Mutational analysis of a nanobody designed against a SiaC family protein

The target was a SiaC family regulatory phosphoprotein domain-containing protein from Bacteroidota.

Target sequence: MGYLKIDATEDSPEVLLDADLSIFQIMGNSTPEDVNQVYKPIIDWLETDGSHLDHCQCKLFFRYLSSSSHHMVFNMLRKLNSMHNRGRKLTIEWAYENIDDDMLRLGLDFSSILEIPFEFSPRN

Starting nanobody, numbered sequentially along the chain: QVQLVESGGGLVRTGGSLRLSCAASGSIPLSLSAKWYRQAPGLQREWIATILIILPRQYASSVEGRFTGSRENEETVYLYLNNLEPEDTAVYYCEVYDYKTGENYWGQGTQVTVSS

Modelled complex:
């Protein structure tokens, strides 16, 4: 089954993944005490039930990211990047609040070290 | 027009140090990620460092531990070259990508020459 849904909490994002429908969406805050609890299920999904994900604009909209979340977000992006480099048609939409210069800069940093295409999408 | 200007190159003895700078002239600040490359005579341009804004700096294995990047402000990036060897002799370039226009900007380069 290529479907995974996790509801948002105050300190963890909403996750909606469906490889059959080409849906990869993560939205909200990421300030958890244990970043593995948030991101390991997503990375495991990409390696198992979601490994056939293709033709997908992967949408990421973080309102807040702790520094420990940066590392796990990067690991998740590296997995998507690897799939892209092996022929999958994947892209990243990095959405950010218009006034959040640091979130934009973080997305730019990720984009500069990965090959997968990024589209930057300001939000009001 | 935005221009990148590298400076700080020169002639230095083996074991010496230099500080290279990359400065933007014009309206695009170097608050974006900057990359450093070098090109020795007869060789292809080699990536050596990426000076990220939020994330830790990235270095090629050939220079890791000897070269250090830093950011002075939104318009100037430095590359400190320490423990220089003759093999480090090259023209050093910086590159900045402007995500709004999709354009890459390069400087004209600064020559580093390391003598024994």

All structures and binding effects were predicted rather than measured, and experiments might give different results.

Variant 1 carried L52→M, I54→L and L55→I in CDR2 of the nanobody. Originally, L52 lay against target D109 and I113, I54 against R105 and L106, and L55 against L106, D109 and F110, while the backbone at 54 and 55 hydrogen-bonded to D109. The variant ranked far worse than the starting design, which remained the parent sequence. It could not be placed reliably on the target. Since all the replacements were hydrophobic, side-chain shape probably mattered somewhere in this loop.

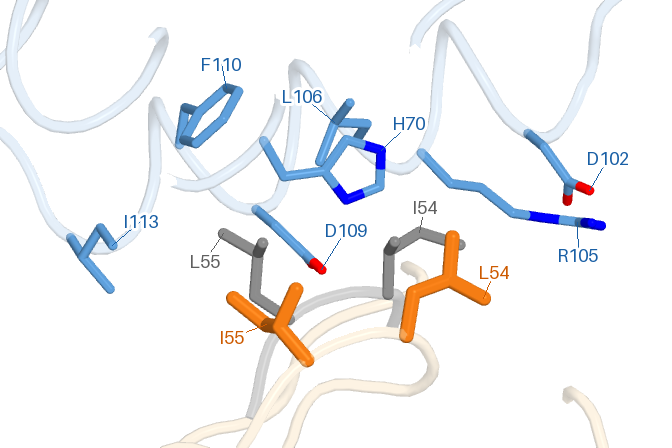
L55→I and I54→L overlaid on the parent pose near target L106, D109 and F110, with old side chains gray, new ones orange and target residues blue. The close-ups each come from a single predicted structure, whose polar contacts are dashed; the text counts only contacts that most of the models share.

Variant 2 combined S33→Y, L55→P and Y99→V. In CDR1, S33 had hydrogen-bonded to target D109, as had the L55 backbone, and Y99 in CDR3 had rested on target L104, L108 and F120. A much weaker binder was predicted, with no dependable binding mode. Proline lacks the amide hydrogen needed to bond to D109, a plausible cause, although the other mutations may have contributed.

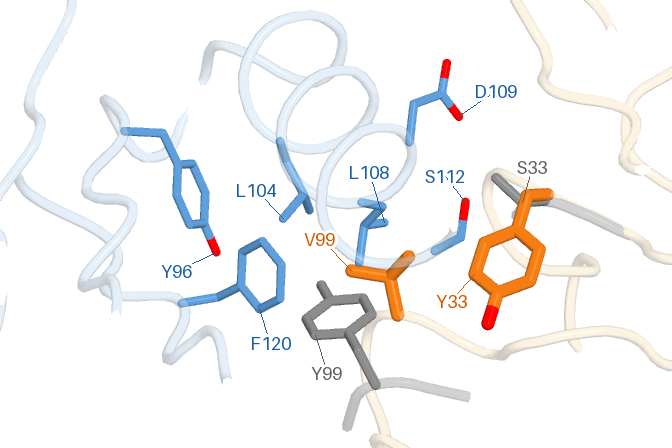
Y99→V and S33→Y overlaid on the parent pose near target L104, L108, D109 and F120.

In variant 3, K35→S replaced a CDR1 lysine that hydrogen-bonded to the backbone of target S112, and Y99→F removed the hydroxyl from the ring lying on L104, L108 and F120. The pair ranked far worse than the parent sequence and yielded no trustworthy complex. Serine was probably too short to reach S112, but its effect could not be separated from that of the missing hydroxyl.

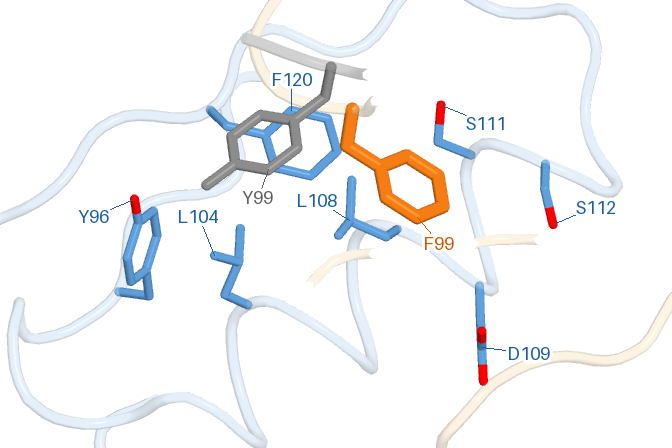
Y99→F overlaid on the parent pose beside target L104, L108 and F120.

Variant 4 introduced S33→P, I53→F and E103→Q. S33 and the backbone of I53 in CDR2 had bonded to target D109, I53 also lay against R105, and E103 in CDR3 had no persistent contact. This variant ranked better and became the parent sequence. P33 exchanged the hydrogen bond for packing against target L108 and S112, F53 kept the isoleucine's contacts, and Q103 remained unengaged. The proline's packing or the broader surface of phenylalanine may have helped, though no mutation was isolated.

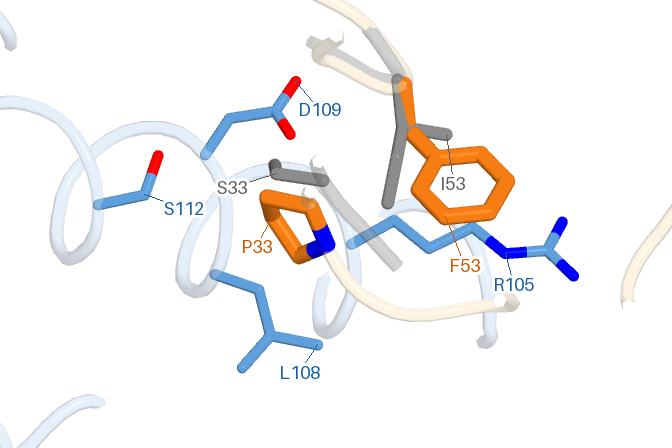
S33→P and I53→F with target R105, L108, D109 and S112.

L52→V and L55→E, in variant 5, altered the leucines that together covered target L106, D109, F110 and I113. The result was expected to be a much weaker binder, and its position on the target was uncertain. Glutamate would bring a negative charge close to D109 and to nonpolar side chains, while the shorter valine might fall short of I113.

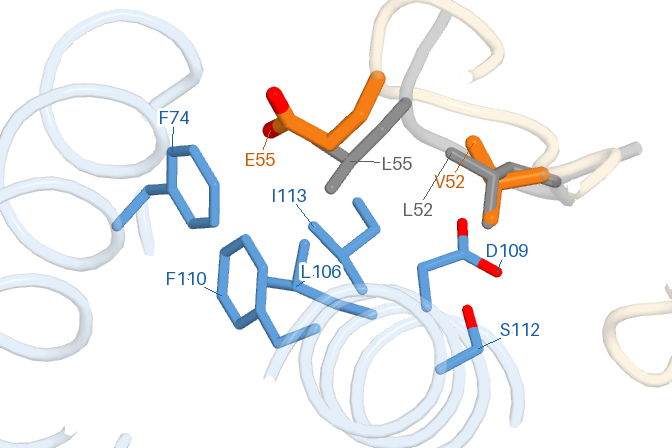
L55→E and L52→V with target L106, D109, F110 and I113.

Variant 6 carried only S31→D, at a CDR1 position that had no stable contact with the target. Its ranking was essentially unchanged, and the parent sequence was kept. The aspartate found no lasting partner either, consistent with the neutral result.

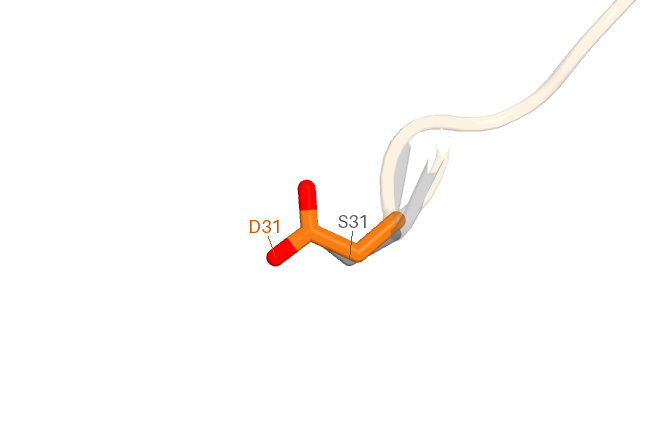
S31→D, with no target residue near enough to be drawn.

In variant 7, Y99→M replaced the aromatic residue that lay across target L104, L108 and F120. It ranked worse than the parent sequence. M99 retained only L108, and a new contact between binder F53 and target D109 evidently did not compensate. A flexible, narrow side chain probably covered this hydrophobic patch less well than a ring.

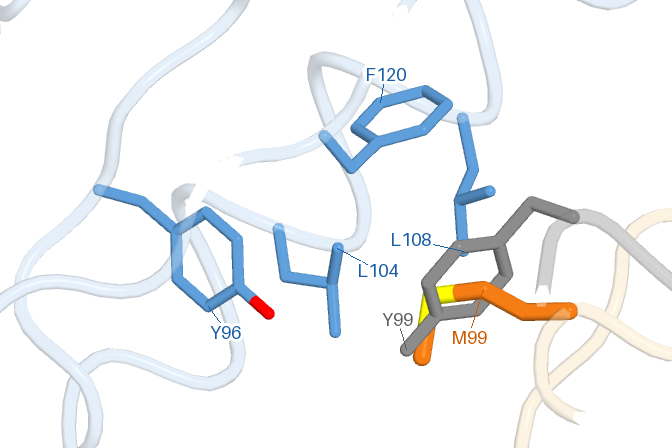
Y99→M with target Y96, L104, L108 and F120.

Variant 8 paired S31→D with A34→V, both at CDR1 positions without steady target contacts. Expected to be a stronger binder, it became the parent sequence. D31 now formed a salt bridge with target R105, while V34 made no stable contact. Because S31→D alone had been neutral, the gain appeared to depend on the valine, which may have positioned the loop so that the aspartate could reach the arginine. A34→V was not tested alone.

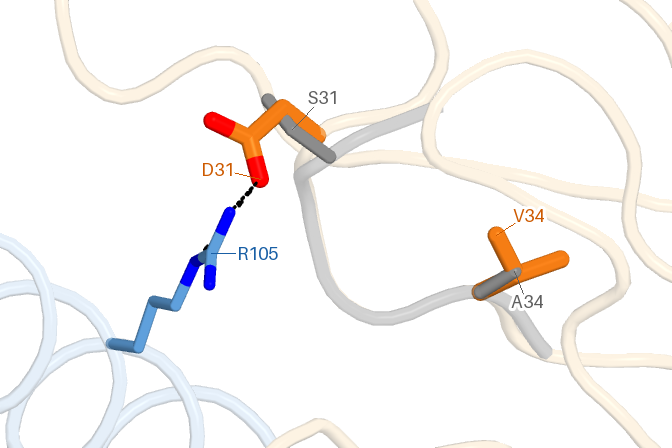
S31→D and A34→V with target R105.

Variant 9, L55→G, removed the side chain that contacted target L106, D109 and F110. The ranking was far worse, and no reliable pose emerged. Glycine can still donate a backbone hydrogen bond, so this single mutation pointed to the leucine side chain itself, which probably both buried nonpolar surface and steadied the loop over D109.

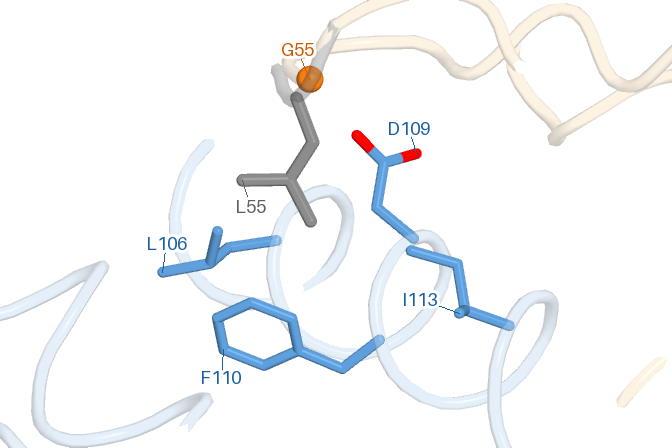
L55→G with target L106, D109, F110 and I113.

In variant 10, R57→N changed a CDR2 residue that made no sustained contact with the target. This mutation ranked better and was carried forward in the parent sequence. N57 did not engage the target either, so the contacts did not explain the improvement.

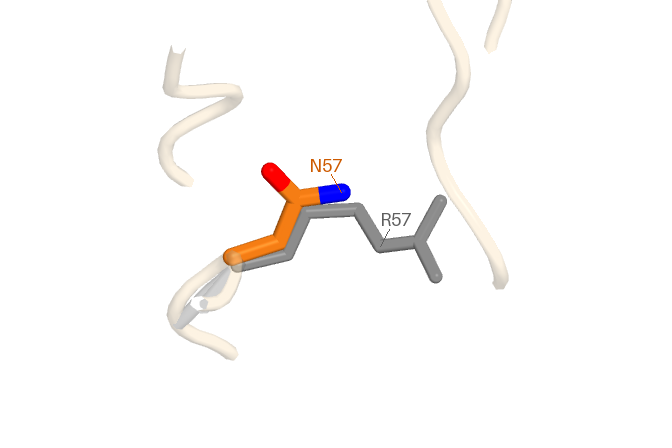
R57→N, with no target residue within drawing range.

Variant 11 combined D31→G, at the salt bridge to target R105, with Y99→H, on the patch formed by L104, L108 and F120. It was expected to be a weaker binder than the parent sequence. G31 only grazed R105 and L108, and H99 kept L108 and F120 but lost L104. The missing charge, the smaller and more polar ring, or both could have been responsible.

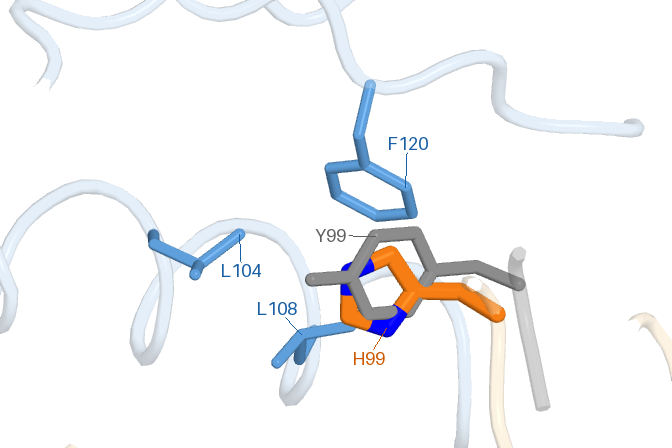
Y99→H with target L104, L108 and F120.

Variant 12 carried T50→A and F53→E in CDR2. T50 had only brushed target S112, whereas F53 lay against R105 and bonded to D109 through its backbone. The combination ranked worse. A50 made marginal contact with target I113, and binder K35 lost its packing against S112. E53 preserved the phenylalanine's contacts but formed no salt bridge with R105, so the ring may have been given up for little return.

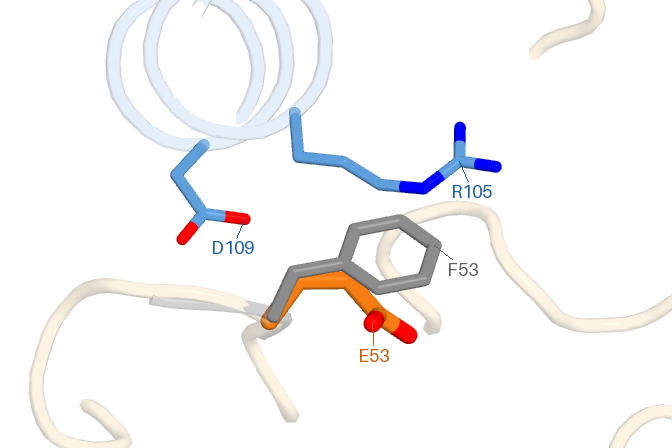
F53→E with target R105 and D109.

L52→Y, the sole mutation in variant 13, enlarged a side chain seated against target D109 and I113. A much weaker binder was predicted. Y52 kept those neighbors, and binder L32 and I54 gained contacts with target L108 and D102, respectively, but K35 lost both its hydrogen bond and its packing with target S112. The bulky ring probably shifted the nanobody, at a cost that the added contacts did not offset.

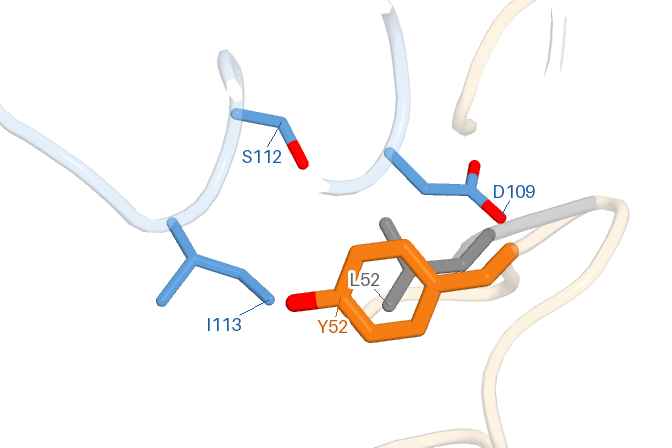
L52→Y with target D109, S112 and I113.

Variant 14 introduced P33→F and F53→D, where the proline had rested on target L108 and S112 and the phenylalanine on R105. It ranked far worse than the parent sequence. Both new residues kept the existing contacts, and D53 even added a salt bridge to R105, so the contacts alone did not account for the result. Crowding or lost rigidity at 33 and lost nonpolar surface at 53 were possible causes.

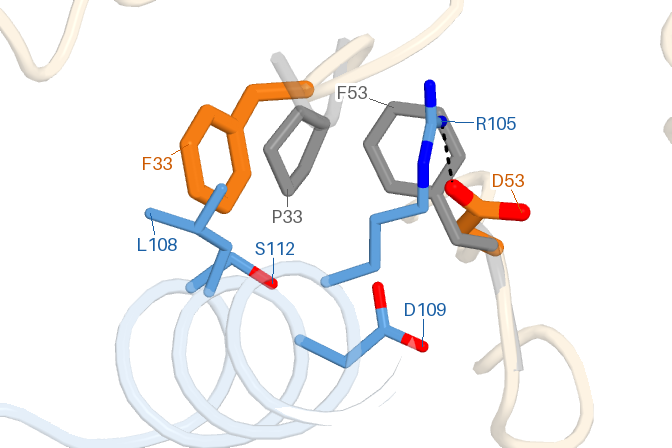
P33→F and F53→D with target R105, L108, D109 and S112.

In variant 15, P33→N placed a polar side chain where proline had met target L108 and S112. The variant was expected to be a weaker binder. N33 hydrogen-bonded to D109, S112 and the L108 backbone and still lay against S112, but no longer packed against L108. These bonds may not have repaid the cost of stripping water from the amide and giving up the rigid, nonpolar ring.

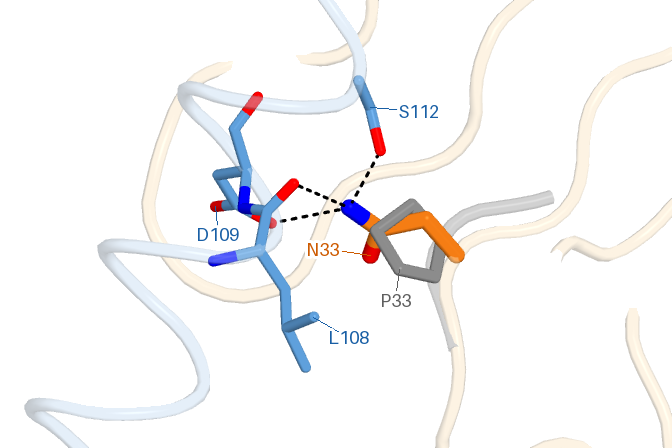
P33→N with target L108, D109 and S112.

Variant 16 carried L52→F, F53→Y and L55→Y, in the CDR2 segment that spanned target R105, L106, D109, F110 and I113. Its ranking was far worse, and no convincing complex was obtained. Aromatic rings may have been too large for the leucine sites, in keeping with L52→Y, although the individual effects were unresolved.

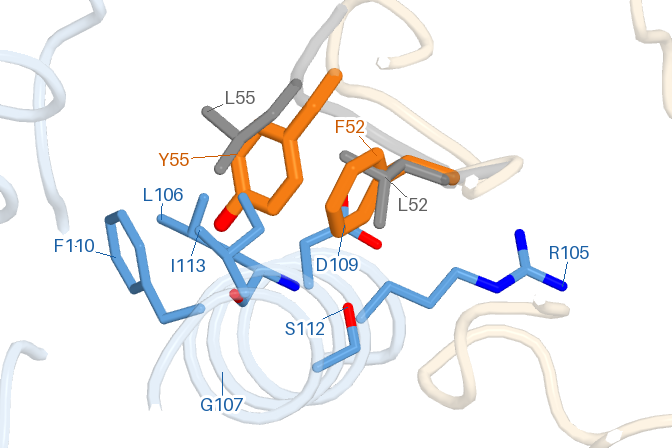
L55→Y and L52→F overlaid on the parent pose near target L106, D109, F110 and I113.

Variant 17 contained F53→E alone, replacing the ring that lay against target R105. It ranked worse than the parent sequence. As in variant 12, E53 kept the packing with R105 and the backbone bond to D109 without forming a salt bridge. This mutation was therefore unfavorable by itself, suggesting that a flat, nonpolar surface against the arginine served better here than an opposite charge.

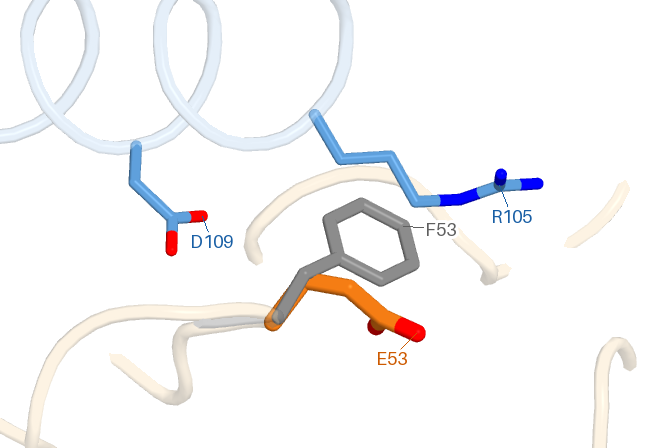
The single mutation F53→E beside target R105 and D109.

Variant 18 combined L32→A, L52→I and F53→W. L32 in CDR1 had lightly touched target L108, L52 had contacted D109 and I113, and F53 had lain against R105. The outcome was a far worse ranking. A32 and W53 kept their predecessors' contacts, but I52 lost I113. Binder D31 also lost its salt bridge to R105, and K35 its hydrogen bond and packing with S112. Altered side-chain shapes may have displaced CDR1, but no single mutation could be blamed.

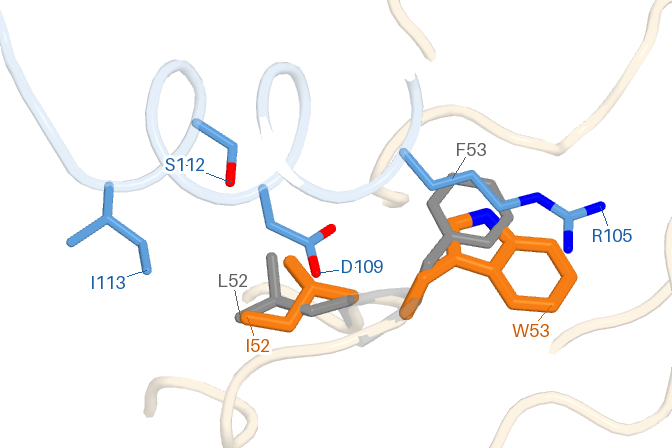
L52→I and F53→W with target R105, D109, S112 and I113.

The best design overall was variant 10, which carried S31→D, S33→P, A34→V, I53→F, R57→N and E103→Q. It ranked far better than the starting nanobody, and its interface was predicted with confidence.

Final sequence: QVQLVESGGGLVRTGGSLRLSCAASGSIPLDLPVKWYRQAPGLQREWIATILFILPNQYASSVEGRFTGSRENEETVYLYLNNLEPEDTAVYYCEVYDYKTGQNYWGQGTQVTVSS

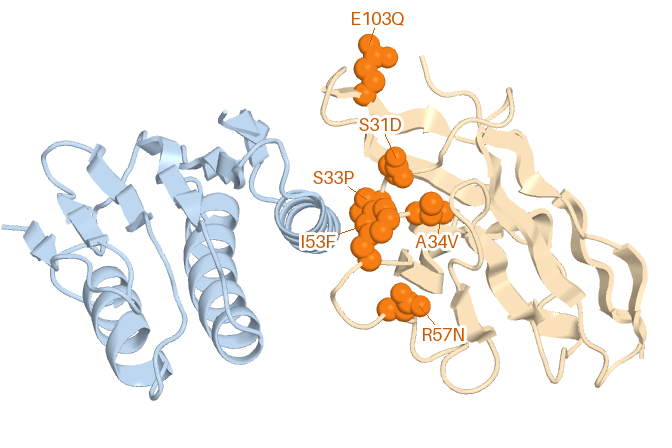
The whole final complex, with the target pale blue, the nanobody pale orange and side chains that differ from the start as orange spheres.

Overall, the predictions favored a binder that anchored the backbone of positions 53 to 55 on target D109 and covered the surrounding helical surface with closely fitting hydrophobic side chains. These were leucine at 52 against target I113, phenylalanine at 53 against R105, isoleucine at 54 against R105 and L106, and leucine at 55 against L106 and F110. Tyrosine at 99 covered target L104, L108 and F120 more fully than methionine or histidine. In CDR1, the favored arrangement had a compact proline at 33 on target L108 and S112, a lysine at 35 reaching the S112 backbone, and an aspartate at 31 that paired with R105 once valine occupied 34. Asparagine was preferred to arginine at 57, for no evident reason at the interface.

The predictions disfavored removing the side chain at 55, placing a bulky ring at 52, acidifying 53, and exchanging packing for hydrogen bonds at 33. Every variant that altered L52 or L55 ranked far worse, and every one that loosened the hold of K35 on target S112 also ranked below its parent. Added contacts did not by themselves make a stronger predicted binder.